Variants of an antibody Fv against a Mucilaginibacter CheY-like domain

Target, a CheY chemotaxis protein or CheY-like receiver domain from Mucilaginibacter: MDKINILVIDDNPIEHTIMQRMFDKFQLFPKASHSLDARLSMDIFEQHYSTLDLIPDVVFLDLNMPDFSGWNFLESFENVYKKIKKPVDIYILTSSIDNKDKRLPDQYPFVKACITKPIKMDTLLNLHSLYHSSKAAS

Starting Fv, with VH and VL each numbered sequentially: VH: QVQLQQWGAGLLKPSETLSLTCAVYGGSVIGSLLSWIRQPPGKGLEWIGEILDDELTFYNPSLKSRVTMSVDTSKNQFSLKVSSVTAADTAVYFCARTSASPPPTFVWGKGTTVTVSS VL: QSVLTQPPSASGTPGQRVSISCSGSSSNLGSPFVWWYQQLPGTAPKLLIFEASKRPSGVPDRFSGSKSGTSASLAISGLRSEDEADYYCAANVRRLASVVFGTGTKVTVL

Backbone model:
Amino acid sequence: MDKINILVIDDNPIEHTIMQRMFDKFQLFPKASHSLDARLSMDIFEQHYSTLDLIPDVVFLDLNMPDFSGWNFLESFENVYKKIKKPVDIYILTSSIDNKDKRLPDQYPFVKACITKPIKMDTLLNLHSLYHSSKAAS
Amino acid sequence: QVQLQQWGAGLLKPSETLSLTCAVYGGSVIGSLLSWIRQPPGKGLEWIGEILDDELTFYNPSLKSRVTMSVDTSKNQFSLKVSSVTAADTAVYFCARTSASPPPTFVWGKGTTVTVSS
Amino acid sequence: QSVLTQPPSASGTPGQRVSISCSGSSSNLGSPFVWWYQQLPGTAPKLLIFEASKRPSGVPDRFSGSKSGTSASLAISGLRSEDEADYYCAANVRRLASVVFGTGTKVTVL
């Protein structure tokens, strides 16, 4: 049973289409949602951190966004993360990973990995398996 | 700025294989959503399928058994094959490219008329 | 199965607002992945709206899209003679990992 609430944050609408195509191909993450605006997403977390249905379990976060970047998001999320009464894991999706980006998991306890876009299907399937304790073997 | 040029055989007999190619100018097939759409005469649009650079393909279920798409990154081209054609495959065939590179771009080819004789 | 139904035609006079509906099911219009295309006579389609309501660069703001439940709508305000075209919605079909186009609407400017 797939109950994981995914949020994809990327200012590029085509990245959302690509991600959703992959979700649909393997029927993954029926609760996936998409945001073109990282600031609006952060405002929701800051205002509604106690309403767990409004908070995602997993975030796919782009770094290079205008005005309010993925780095700005991470800085702001660090302030709200401790108030959220459930785990929230962030996976960085970026066009290229430089040395500073590789250190983000060490810098922020909620950042689990950095992934080069586009995410590969086997990577996405492995992440899905990680978040599901169900009897997937049949 | 980005332009698509498409070509292929325009007249086929039943049972032959339709083969179309689309070249991308001013942009790359890498990291792009590459699509094929067709339109029978006087009718609406039908999505055939799409392909991503990493060989992920998505086909219209009604056509899946007869359709193959591929990408040639060295030539910056992508292709469609439809096997075992019938008169029902007569249509204008469009290629399309959607680029994730900022700013997003959405470009269609001009179409290739394909006629399958009776 | 996965069918997006549009009215076959719609019409208006210059300056009026014309709306085109696109009716589907939760399997296609239950998510925001809805596009609208304009096809002028003898030409390839052009994208007007993506993600139900967003406009690509270069598309005038008199074109707007919305979605509610299993229905989507394209509105053309300030109708102009150059808007006379065929209009198609399109949507993801989640169960089939595919895309379906609507039946199409011919807009006539009177």

Every structure and binding outcome here is a computed prediction, with no experimental measurement behind it.

The VH F106->Y mutant is predicted to bind more tightly than the starting design. Both rings pack on target I14, so the contacts do not show what the added hydroxyl contributes. This mutant becomes the reference, the best design so far, on which further replacements are made.

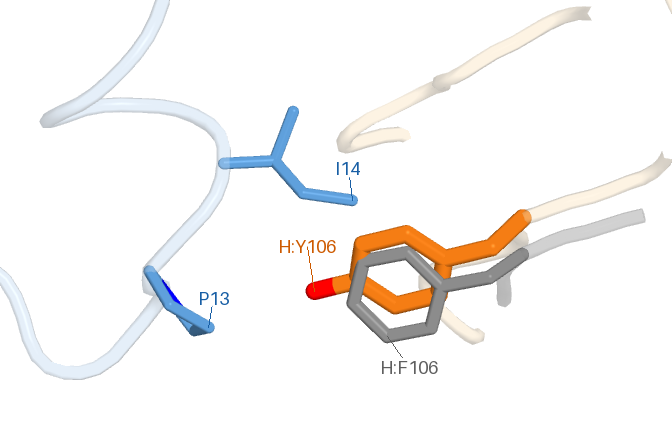
VH F106->Y beside target P13 and I14, with the old side chain gray, the new one orange and target residues blue. In every panel, a dashed line is a polar contact in that particular model; the description keeps to bonds found in a majority of the models.

Were the binder to take on VL R95->Q and A97->L, the expected result would be weaker binding. Q95 gives up a glancing contact with target Q27, while L97 keeps target D24 and reaches K25. Elsewhere, VH E50 stops packing on target R21 and VH T57 loses its backbone hydrogen bond to target K25. The bulkier leucine may disturb this patch, but neither replacement is tested alone.

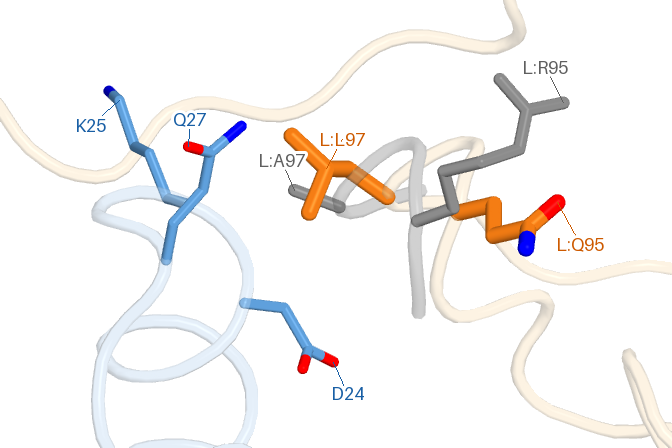
VL R95->Q and A97->L with target D24, K25 and Q27.

If VH F58->T and T98->F are tested together, the prediction puts them far behind the reference. F58 lies against target R21 and K25, and T98 against target I14, but the mutant yields no reliable model of the complex. Lost packing at 58 or crowding at 98 could be responsible.

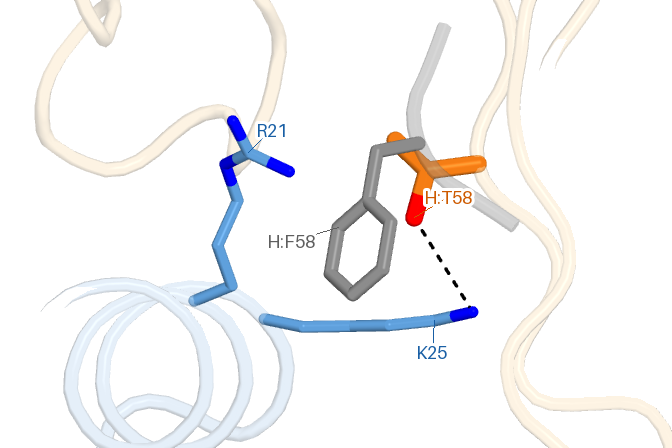
VH F58->T with target R21 and K25.

Following VH F58->L and VL F33->W, computed affinity is about maintained. L58 still covers target R21 and K25, and W33 keeps target H16, T17, Q20 and H34. VH E55 gains a salt bridge to target K120 and a hydrogen bond to the M121 backbone, while VH L56 trades target F26 for R21. These shifts bring no net advantage, and the reference stands.

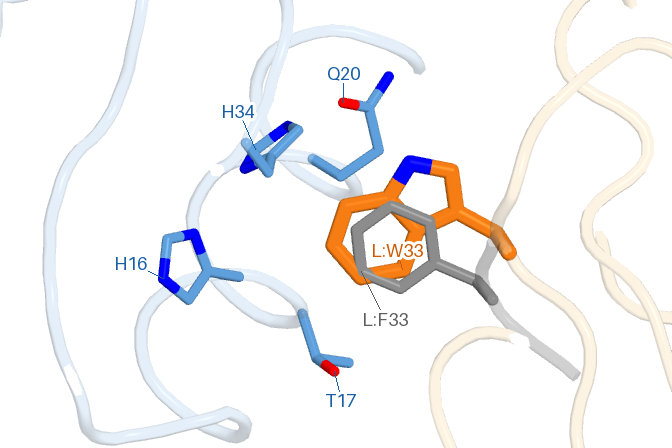
VL F33->W with target H16, T17, Q20 and H34.

As a result of VH F58->V and A100->Y, predicted affinity falls sharply, and the binder cannot be placed with confidence. In the reference, A100 sits against target I14 and E15 while its backbone hydrogen-bonds to N12. Tyrosine may not fit there, or valine at 58 may be too short to span target R21 and K25.

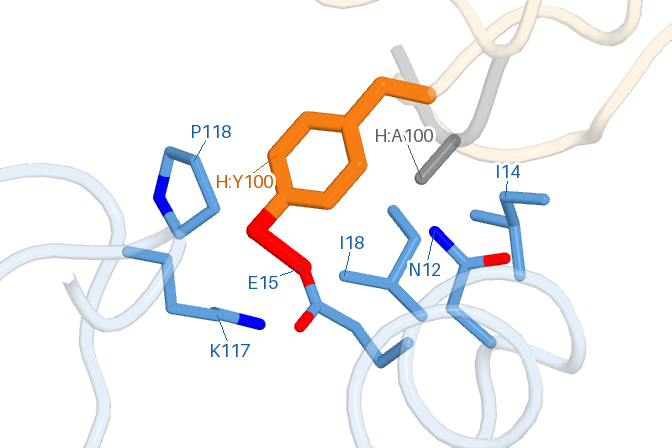
VH A100->Y with target N12, I14, E15, I18, K117 and P118.

The VL F33->T mutant is expected to bind far more weakly than the reference. The CDR-L1 phenylalanine rests across target H16, T17, Q20 and H34, and no dependable binding geometry emerges with threonine. A small polar side chain probably cannot cover a surface that either aromatic ring can.

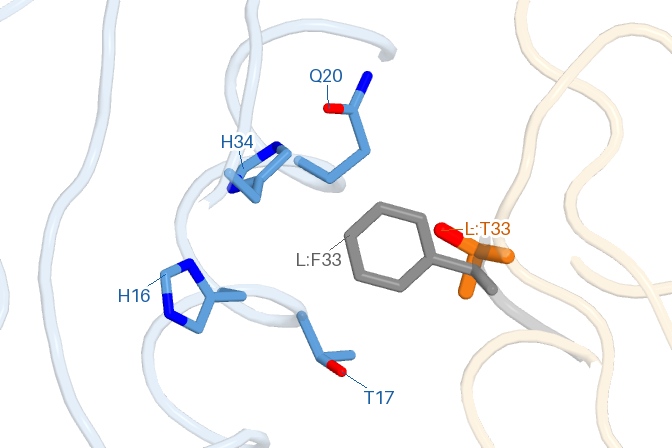
VL F33->T with target H16, T17, Q20 and H34.

Were the binder to take on VH L33->A and F58->W, the modelled result would be a large loss of binding. The complex is too uncertain to read new contacts from. Alanine may forfeit the packing of L33 on target I18, and tryptophan may be too large beside target R21 and K25.

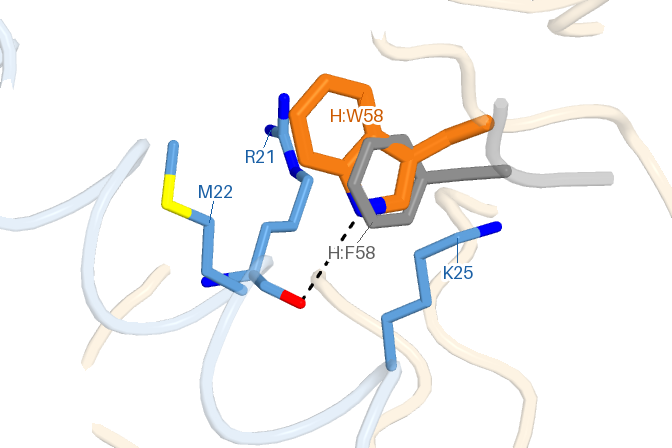
VH F58->W with target R21, M22 and K25.

If VH G31->M and Y106->M are tested, they are predicted to come out behind the reference. G31 only grazes target I18, whereas M31 packs on target P118, but M106 loses the ring's contact with target I14. Although VH L33 picks up I14, packing is lost between VH E50, L56 and A100 and target R21, F26 and E15, respectively. The gains apparently fail to offset the losses.

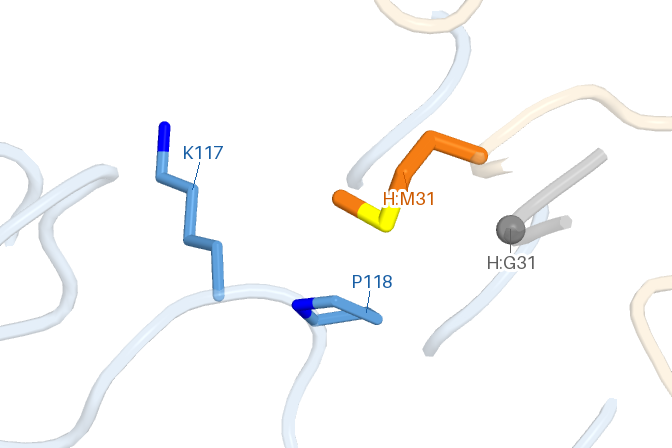
VH G31->M with target K117 and P118.

Following VH L56->V, modelled affinity stays near that of the reference, which is kept. Leucine packs on target M22 and F26, while the shorter valine merely brushes K25, and VH E50 stops packing on target R21. These contacts seem to contribute little here.

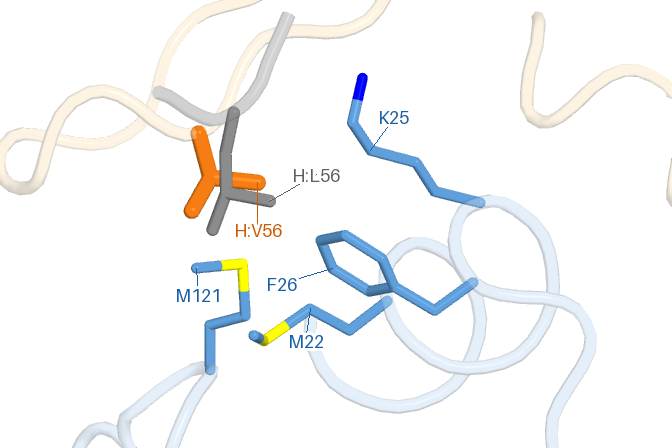
VH L56->V with target M22, K25, F26 and M121.

As a result of VL V99->Q, computed affinity decreases. Both side chains make only marginal contact with target R21, so the contacts leave the loss unexplained.

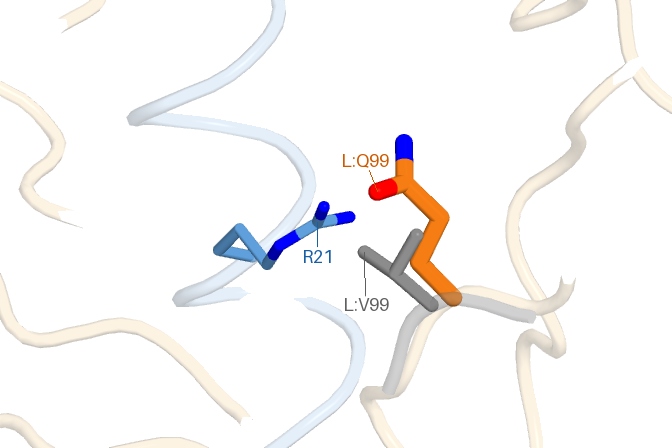
VL V99->Q with target R21.

The VH A100->V mutant is predicted to bind much as the reference does, and is not carried forward. Valine preserves the backbone hydrogen bond to target N12 and the packing on I14, exchanging E15 for I18, while VL R94 no longer packs on target D24. A modest increase in hydrophobic bulk appears tolerable.

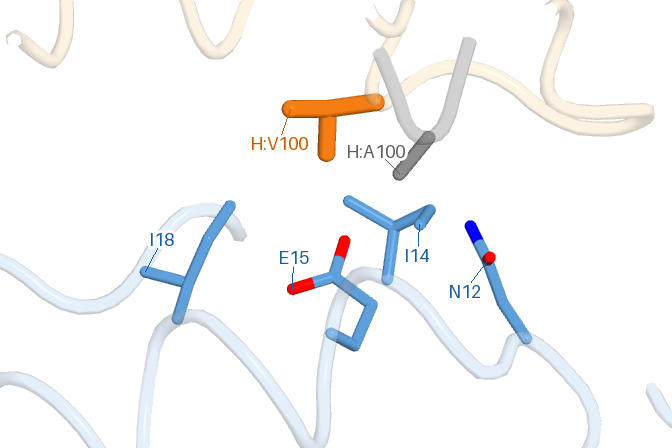
VH A100->V with target N12, I14, E15 and I18.

Were the binder to take on VL R94->K, the expected result would be little change in binding. Lysine retains the packing and salt bridge with target D24 but drops the hydrogen bond to the target L28 backbone, suggesting that positive charge matters more than that bond. The reference keeps arginine.

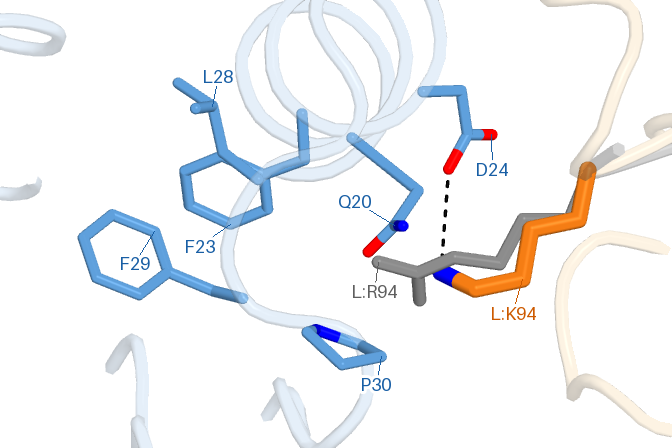
VL R94->K with target D24, L28, F29 and their neighbors.

If VL E51->Y is tested, it is predicted to come out ahead of the reference. Tyrosine keeps the glutamate's contacts with target P13 and L36 and adds H16, and VL W35 now packs on target T17. An uncharged ring plausibly suits this largely nonpolar patch better than a carboxylate. This mutant becomes the reference.

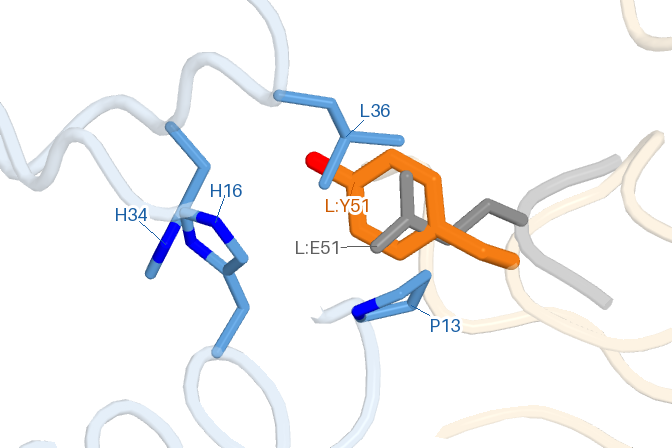
VL E51->Y with target P13, H16, H34 and L36.

Following VL Y51->L, computed affinity is roughly maintained. Leucine holds target P13 and L36 but misses H16, and VL W35 lets go of target T17. The gain over glutamate may therefore owe more to nonpolar character than to those extra contacts. Tyrosine stays in the reference.

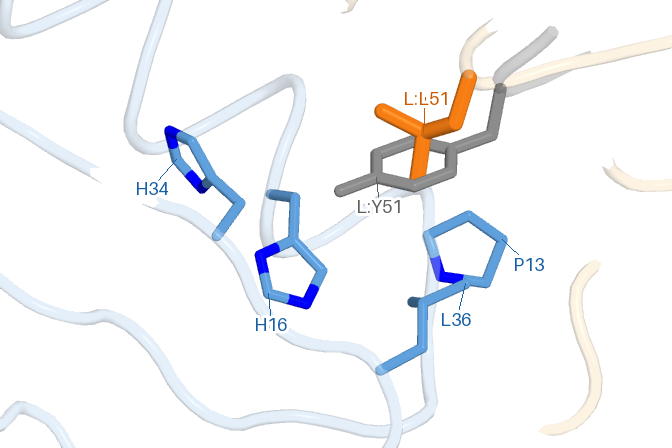
VL Y51->L with target P13, H16, H34 and L36.

As a result of VH F58->L and VL V93->D, predicted affinity increases, and both are carried forward. L58 retains target R21 and K25, while D93 just reaches target D24, where valine makes no lasting contact. VH E55 gains packing on target K120 and a hydrogen bond to the M121 backbone, and VH L56 moves from target F26 to R21. VH L33 and VL A97 release target I18 and K25, respectively. Similar gains accompany L58 in the earlier pairing with VL W33 without improving the outcome, and an aspartate near target D24 offers no obvious attraction, so neither replacement can take sole credit.

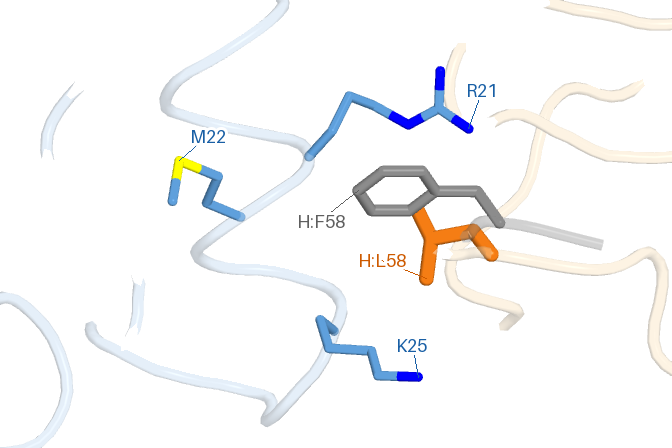
VH F58->L with target R21, M22 and K25.

The best design overall carries VH F58->L and F106->Y with VL E51->Y and V93->D. It is predicted to bind far better than the start, through a confidently modelled interface.

Final Fv: VH: QVQLQQWGAGLLKPSETLSLTCAVYGGSVIGSLLSWIRQPPGKGLEWIGEILDDELTLYNPSLKSRVTMSVDTSKNQFSLKVSSVTAADTAVYFCARTSASPPPTYVWGKGTTVTVSS VL: QSVLTQPPSASGTPGQRVSISCSGSSSNLGSPFVWWYQQLPGTAPKLLIFYASKRPSGVPDRFSGSKSGTSASLAISGLRSEDEADYYCAANDRRLASVVFGTGTKVTVL

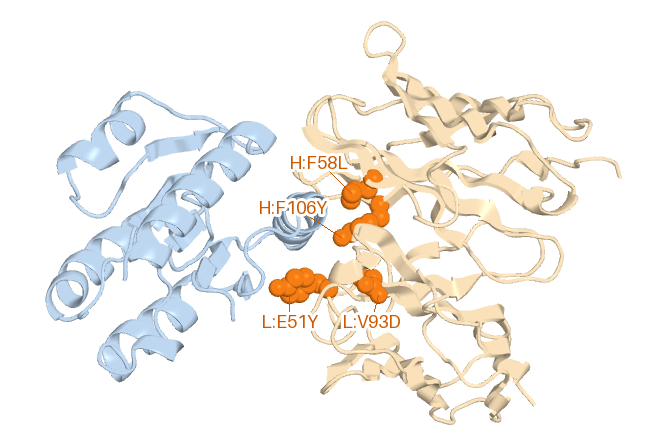
The final complex, with the target pale blue, the binder pale orange and side chains that differ from the start as orange spheres.

Against this target, the predictions favor an aromatic ring at VL 33 over target H16, T17, Q20 and H34, and tyrosine or leucine rather than glutamate at VL 51 beside target P13 and L36. Around target I14, they favor tyrosine at VH 106 and a small residue, alanine or valine, at VH 100. Target R21 and K25 suit leucine or phenylalanine at VH 58, with leucine plus VL D93 the preferred combination. Target D24 accepts arginine or lysine at VL 94, and the final model pairs target R21 and K120 with VH E50 and E55, though neither glutamate is varied.

The predictions disfavor threonine at VL 33 and glutamine at VL 99. Evidence from paired replacements alone also cautions against large aromatics at VH 98 or 100, threonine, valine or tryptophan at VH 58, alanine at VH 33, methionines at VH 31 and 106, and VL Q95 with L97.